A methionine on a β-strand, its backbone neighbors open to pairing with another strand, was the most distinctive residue of this site on ribonucleotide reductase subunit alpha from Salinisphaera. Helices bearing glutamates and small hydrophobic patches lay to either side. Nothing here was measured experimentally: the structures and the effects on binding were computational predictions.

Target sequence: MNTSQSNTTPTLESFGDLLAMARAEPDPCRLLTVLVQAEIAYRRRSDGSEALVDEGLLQPVMARDWAVTDSLRLADIVAGADEVTHDWRFLMTAILPGARGRAPTSGECESHLERMATALAIGADLDAFVFFDREGVPARVTNASS

Starting minibinder, 81 residues: LRIVLRRERREDDTRYFFDFFDDDDDDEYLGTIMLFYPRGQNPRFRIRFIRRGNTVDVSLTFIDRDGRRRTLHVTLRVPPR

Predicted complex (target, then binder):
Amino acid sequence: MNTSQSNTTPTLESFGDLLAMARAEPDPCRLLTVLVQAEIAYRRRSDGSEALVDEGLLQPVMARDWAVTDSLRLADIVAGADEVTHDWRFLMTAILPGARGRAPTSGECESHLERMATALAIGADLDAFVFFDREGVPARVTNASS
Amino acid sequence: LRIVLRRERREDDTRYFFDFFDDDDDDEYLGTIMLFYPRGQNPRFRIRFIRRGNTVDVSLTFIDRDGRRRTLHVTLRVPPR
């Protein structure tokens, strides 16, 4: 398991590992989160009933950036997410590094959050982001036709 | 505290941006919130805040996409100099 931001490929087992990676960066980072709601699709079964299908549409509901402080916890993020809606399924996350001792600017954060939302809408490049459930366990999100 | 509210209408949604800056310290960037709505919705927003030392407690009240009133509480930290 690599949490040191080296040239090796990191393996994340938890949201805590993501935060540890961000805190190890040489420049101040921002944590980017997109609150993801699943719009569950129903299909008629052969007996005429409706059932949940294996896939659903993922939609962003709220996005924000967070200063990665020593006190930041998943519980803070979940509490904020629950204030927006109780029906969210995933936190789509990314770490945005700073440069030259400075944290990312507001424009950089906005641009990246917009890219994350667009990736959800078209279902492309999702493996560039890490999705977590409410307990901070990584979730596998596969590309599907919109 | 300075708050910049911006709206962006797109093909698939309408996005509302709330950018927060500390106007007491060279407009230092504190954070961003984005809310996403289906096209055709025109939510109203109410923002209140209180500065408490090196934090700012923000309450953002809005109508969610299902028509329910919600209040999101955000604590923003002002970095030390």

The binder's third strand ran along the methionine, target M62, with binder T32, M34 and F36 making backbone hydrogen bonds to target D65, A63 and V61, respectively. Its first two strands faced the helix carrying target E110 and E114, while its fifth and sixth reached target E83 and V84. Each step below altered the working design, the best so far, and was compared with it; all replacements were in the binder.

The first step, L30→V/L35→Q, made binding far less likely by the model. Binder L30 had hydrogen-bonded through its backbone to target R30, and binder L35 had packed against target M62. The variant had no reliable placement on the target. Polar glutamine may have been a poor partner for methionine, though valine could also have contributed.

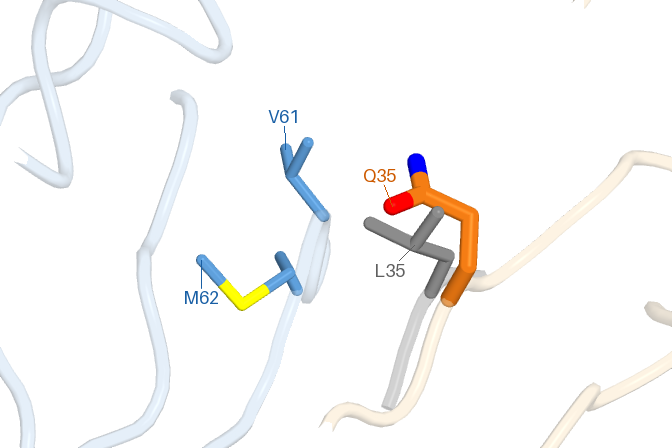
L35→Q near target V61 and M62, with the old side chain gray, the new one orange and target residues blue. Dashes in these pictures mark polar contacts in a single prediction; only those that persist from model to model count as bonds in the text.

With R6→V/Y29→R, the model rated the binder less likely to bind. Valine gave up binder R6's salt bridge to target E110. Binder Y29 had hydrogen-bonded to target D65 and rested against D65, T105, S106 and C109; arginine instead touched S106 and paired with E110. The new salt bridge apparently did not repay the loss of the old one and the ring's broad contact.

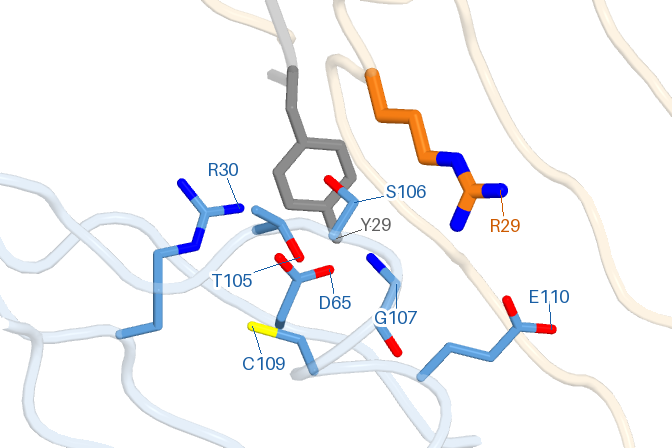
Y29→R among target R30, D65, T105, S106, C109 and E110.

E8→T/D64→M also lowered the modelled likelihood of binding. Threonine removed a negative charge near target E114, which should have been welcome, and methionine found no lasting contact where binder D64 had grazed target V84. Elsewhere, binder F36 lost its backbone bond to target V61 and binder F62 came off V84, losses that may have outweighed the electrostatic relief.

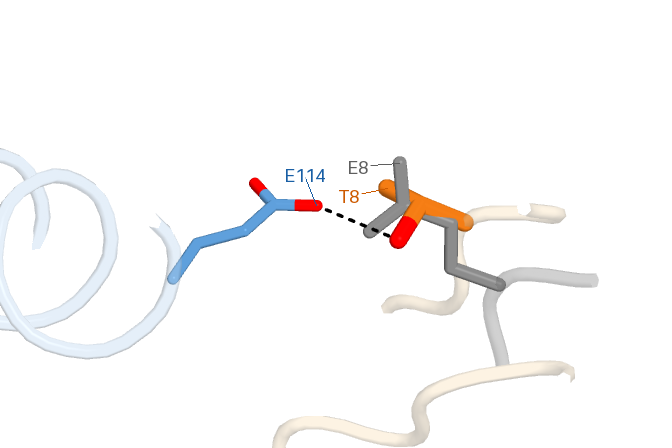
E8→T beside target E114.

R65→T/T71→Y left the binder far less likely to bind, by the model, which could no longer dock it convincingly. Binder R65 had hydrogen-bonded from a loop to the backbone of target P60, whereas binder T71 had only brushed target E83. Threonine was probably too short to replace arginine's reach.

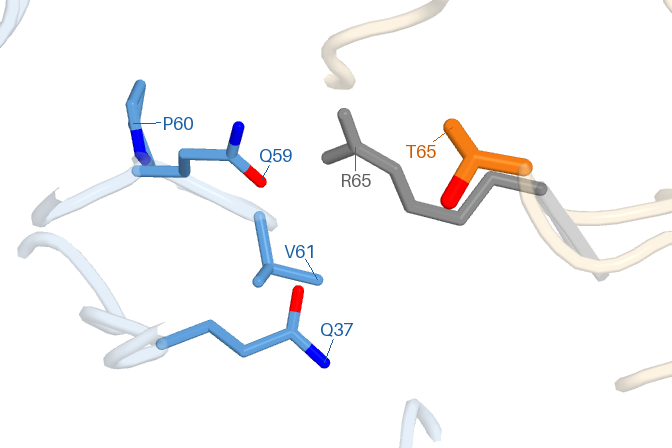
R65→T near target Q37, Q59, P60 and V61.

The model judged G31→V/I33→V/M34→I more likely to bind, and it became the working design. Binder V31 packed on target D65, which glycine had hardly touched. Binder V33 kept target M62 and added R64, while binder I34 preserved methionine's backbone bond to target A63 and its packing on A63 and L113. All three new residues were β-branched, a shape that favors strands, so together they may have steadied the pairing edge.

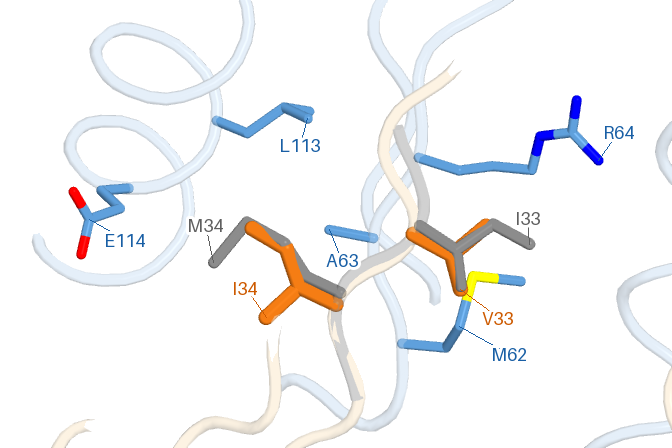
M34→I and I33→V near target M62, A63, R64 and L113.

After D19→G/T32→R/L35→I, predicted binding was far less likely and no dependable pose remained. Glycine removed a charge near target E110 but may have loosened the binder's second strand. Binder T32 had been bonded to target D65 and packed on E110, and binder L35 had lain against target M62. Any of the three replacements could have disturbed the fit.

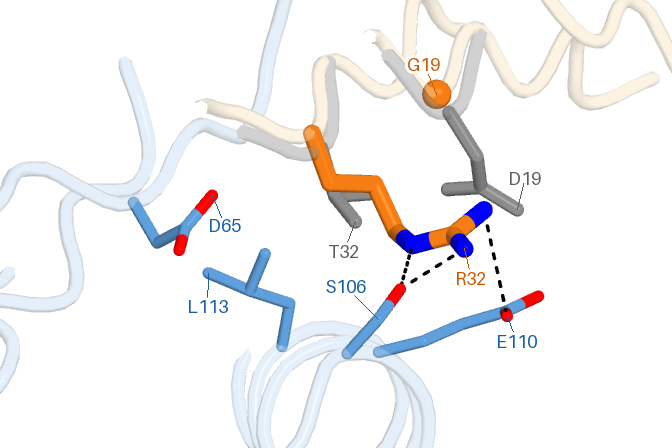
T32→R and D19→G near target D65, S106, E110 and L113.

F17→Y/V74→I raised the modelled likelihood of binding and was carried forward. Binder Y17 retained phenylalanine's packing on target E110 and E114 and added a hydrogen bond to E114. Tyrosine suited these glutamates, offering a ring for their carbon stems and a hydroxyl for a carboxylate. Binder I74, like valine, only skimmed target R64, making tyrosine the more plausible, though untested, source of the gain.

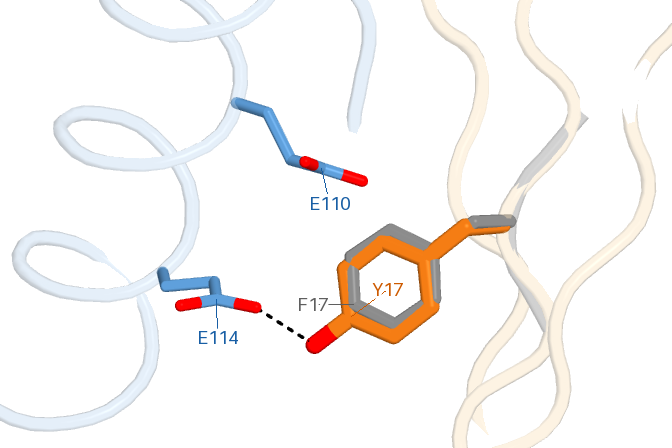
F17→Y against target E110 and E114.

For R15→A/R70→Y, the model found binding far less likely and settled on no clear pose. Binder R15 had lightly touched target E114, A117 and T118, and binder R70 the target stretch from D82 to H86. Such faint contacts did not explain the drop, although losing two positive charges near acidic surfaces may have mattered.

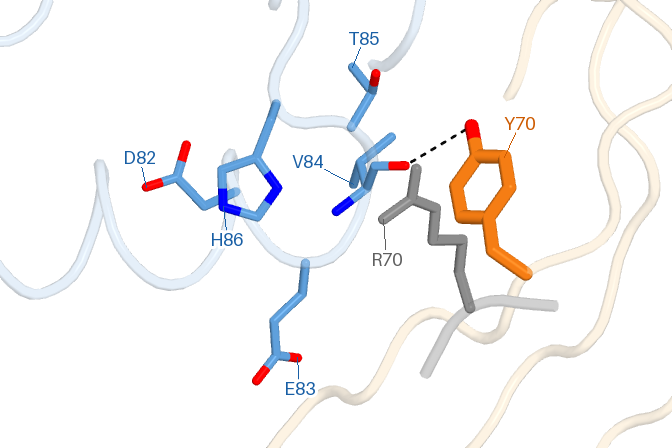
R70→Y beside target D82, E83, V84, T85 and H86.

L30→R/I34→T/F62→M was far less likely to bind in the model, with no trustworthy placement. The first replacement put a positive charge where the binder's backbone had met target R30. Threonine kept binder I34's branching but offered less hydrophobic surface to target A63 and L113, and methionine removed the binder ring that had rested on target V84.

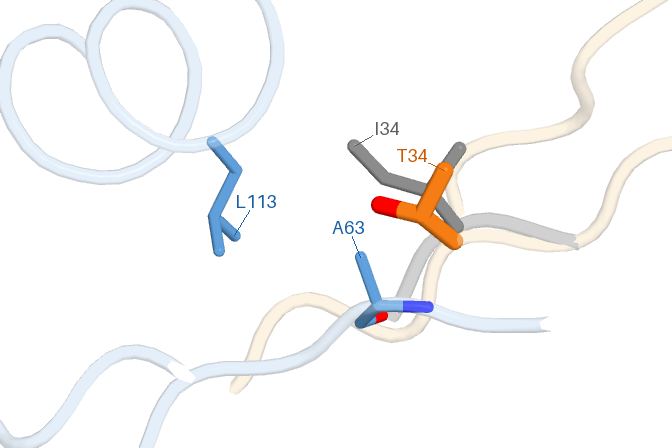
I34→T near target A63 and L113, with the variant laid onto the earlier design's pose.

F36→I/R70→Y sharply reduced the predicted chance of binding, and the pose became uncertain. Binder F36 had spanned target P60, V61, M62, A63 and A117, tying strand to helix, a spread isoleucine probably could not cover. However, R70→Y had already appeared in another large drop, so the ring's loss could not be blamed alone.

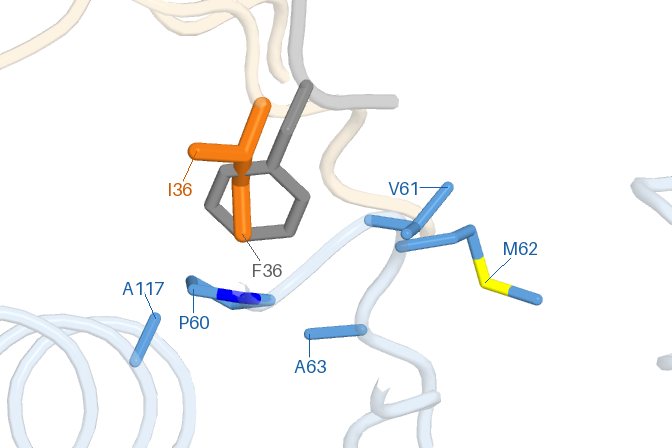
F36→I among target P60, V61, M62, A63 and A117.

R15→W/R77→P was about as likely to bind as the working design, by the model, and was not kept. Binder W15 packed on target E114 and A117, which arginine had merely brushed, and binder R65 gained a hydrogen bond to target Q59. Binder position 77 had no steady contact either way. The extra packing may have been worth little, or proline, which fits strands poorly, may have offset it.

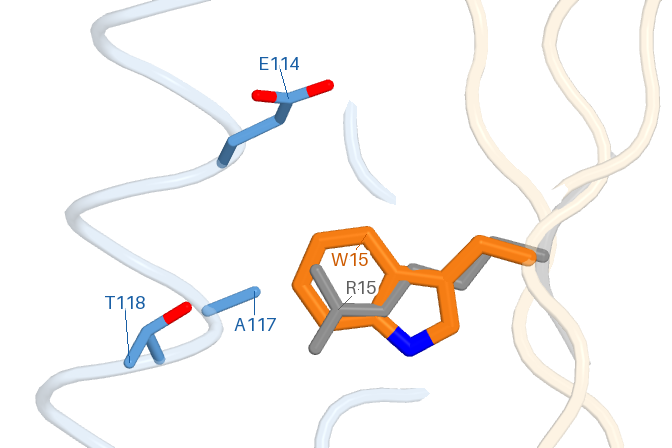
R15→W near target E114, A117 and T118.

The model put L30→T/I74→D at a far lower likelihood of binding. Binder T30 kept the backbone bond to target R30, and binder D74 even formed a salt bridge with target R64. Yet binder Y29 lost its hold on target D65, and binder F21 left target S106. Two polar substitutes for hydrophobic strand residues may have shifted the sheet at a cost the salt bridge could not cover.

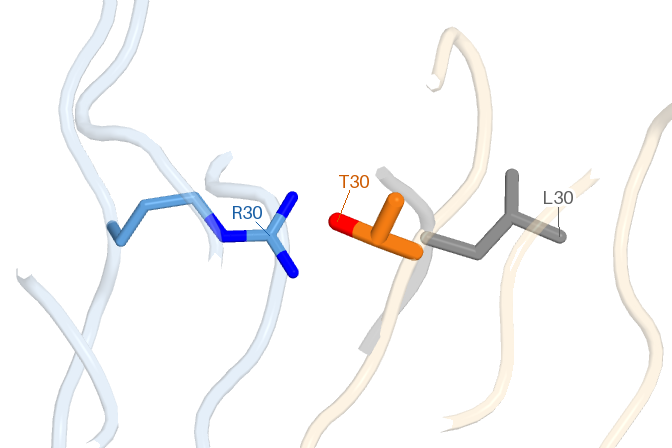
L30→T beside target R30.

With R6→T/I74→W, binding became far less likely by the model, and no convincing complex emerged. Binder R6 by then paired with both target E110 and E114, which a short, neutral threonine could not do. Tryptophan also added considerable bulk at a position that had only grazed target R64.

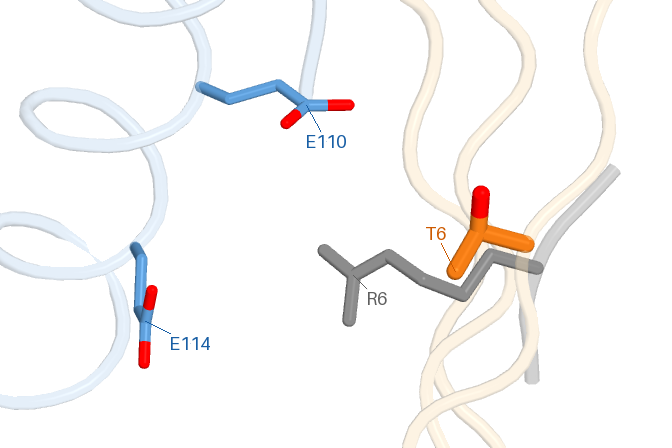
R6→T near target E110 and E114.

D64→E/R65→L cut the modelled likelihood of binding steeply. Neither new residue held a steady contact, and leucine could not supply binder R65's hydrogen bond to the backbone of target P60. Binder I34 also came off target A63, and binder F62 off target V84. Together with the earlier threonine variant, this suggested that the loop needed a long hydrogen-bond donor.

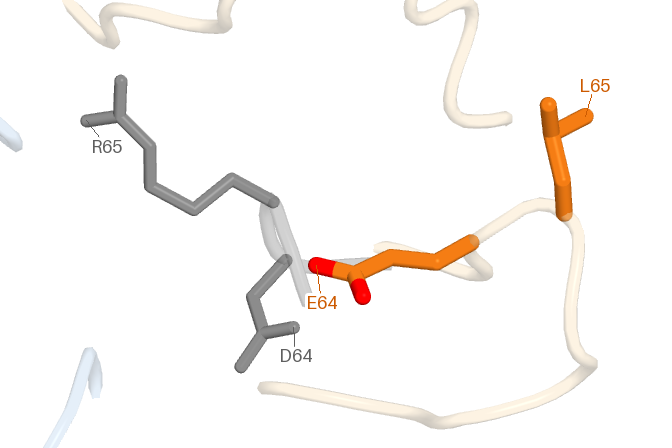
R65→L and D64→E, with the old binder laid onto the new pose and no target residue close enough to draw.

R6→T/D19→A/L35→Q came out far less likely to bind, and the model could not place it reliably. Alanine removed binder D19's repulsion with target E110, but the step also sacrificed the salt bridges to target E110 and E114 and set a polar residue against target M62. Both R6→T and L35→Q had featured in earlier large drops, so alanine's own effect remained unknown.

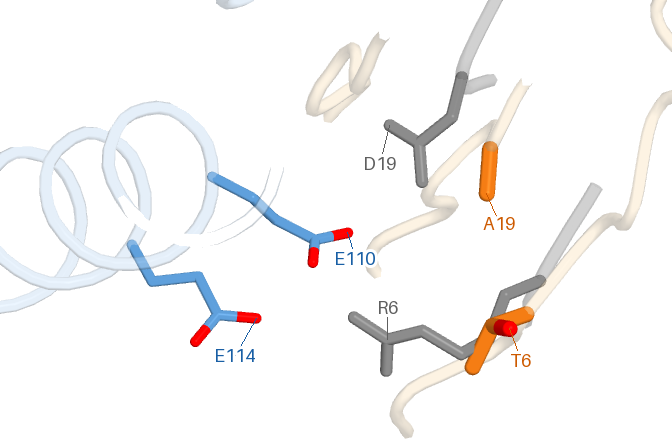
R6→T and D19→A near target E110 and E114, with the variant laid onto the earlier design's pose.

R15→W/D19→I made the binder more likely to bind, by the model, and gave the next working design. Binder W15 again packed on target E114 and A117, and binder R65 again reached target Q59. Binder I19 only brushed target S106 and E110, but it removed a like charge beside E110 and, unlike the glycine and alanine tried there, favored a strand. Since tryptophan had brought no gain alongside proline, isoleucine plausibly helped, though neither replacement was tested alone.

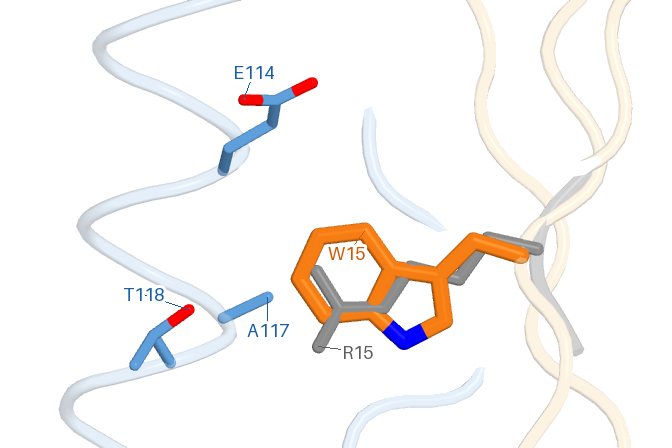
R15→W beside target E114, A117 and T118.

V31→W/L35→Q/F36→M brought a large fall in the predicted likelihood of binding and left no credible pose. All three replacements lay on the pairing strand. A bulky ring displaced the valine against target D65, glutamine again faced target M62, and a flexible chain replaced the ring between target P60 and A117.

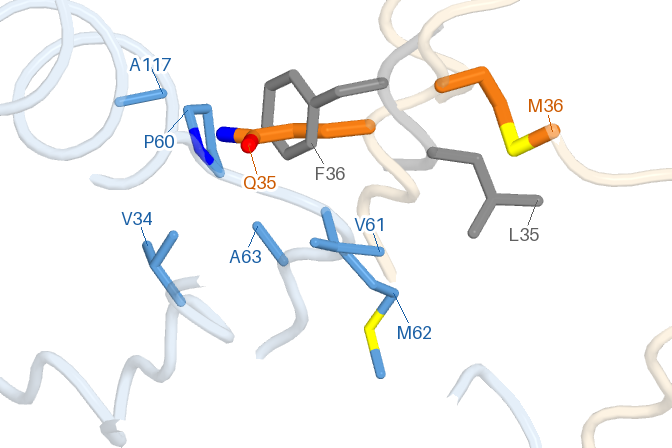
F36→M and L35→Q near target P60, V61, M62, A63 and A117, with the variant laid onto the earlier design's pose.

By the model, Y17→F/F36→M was far less likely to bind, again without a dependable placement. Phenylalanine gave up binder Y17's hydrogen bond to target E114, but earlier designs had docked with phenylalanine there. That pointed to methionine at binder position 36 as the likelier cause: it was hydrophobic but lacked the ring's broad, rigid face.

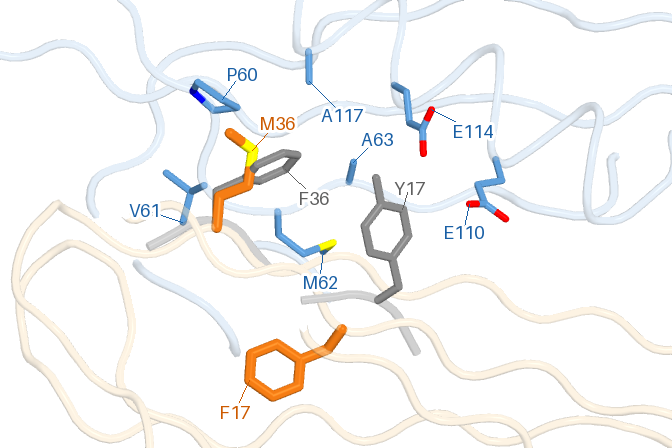
F36→M and Y17→F near target P60 to A63, E110, E114 and A117, with the variant laid onto the earlier design's pose.

Y17→R/F36→V made modelled binding far less likely. Binder R17 formed salt bridges with target E110 and E114, while binder R6 lost its own to E114. Binder V36 kept the backbone bond to target V61 and packed on P60 and V61, but no longer reached M62, A63 or A117. Binder I34 regained target A63 but left L113. Added charge pairs apparently could not substitute for aromatic packing against the helix.

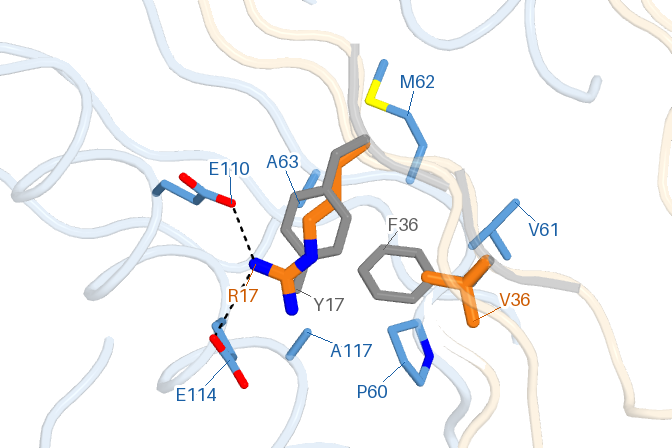
F36→V and Y17→R near target P60 to A63, E110, E114 and A117.

The best design overall carried R15→W/F17→Y/D19→I/G31→V/I33→V/M34→I/V74→I. By the model, it was far more likely to bind than the starting design, and its interface was predicted with confidence.

Final sequence: LRIVLRRERREDDTWYYFIFFDDDDDDEYLVTVILFYPRGQNPRFRIRFIRRGNTVDVSLTFIDRDGRRRTLHITLRVPPR

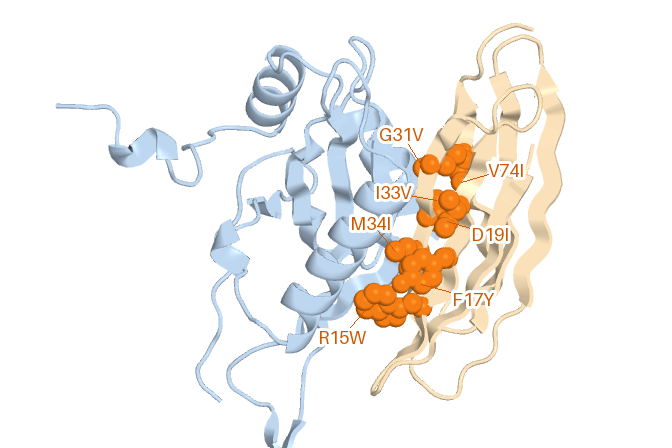
The final complex, with the target pale blue, the binder pale orange and side chains that differ from the start as orange spheres.

The predictions favored a binder strand paired with target V61, A63 and D65, with compact β-branched residues at binder positions 31 to 34 and leucine at 35 against target M62. Aromatic rings flanked that segment: binder Y29 at target D65 and the start of the helix, and binder F36 between target P60 and A117. Along target E110, E114 and A117, the model preferred the binder's arginine at 6, tyrosine at 17 and tryptophan at 15, with a neutral strand former at 19. Binder R65 supplied a long donor to target Q59 and P60, while binder F62 and L72 covered target V84 and binder H73 hydrogen-bonded to target E83.

With the caution that every replacement was made in company, the predictions argued against losing the ring at binder position 36, putting polar residues at 30, 34 or 35, removing the arginines at 6, 65 or 70, and trading hydrophobic packing for new salt bridges.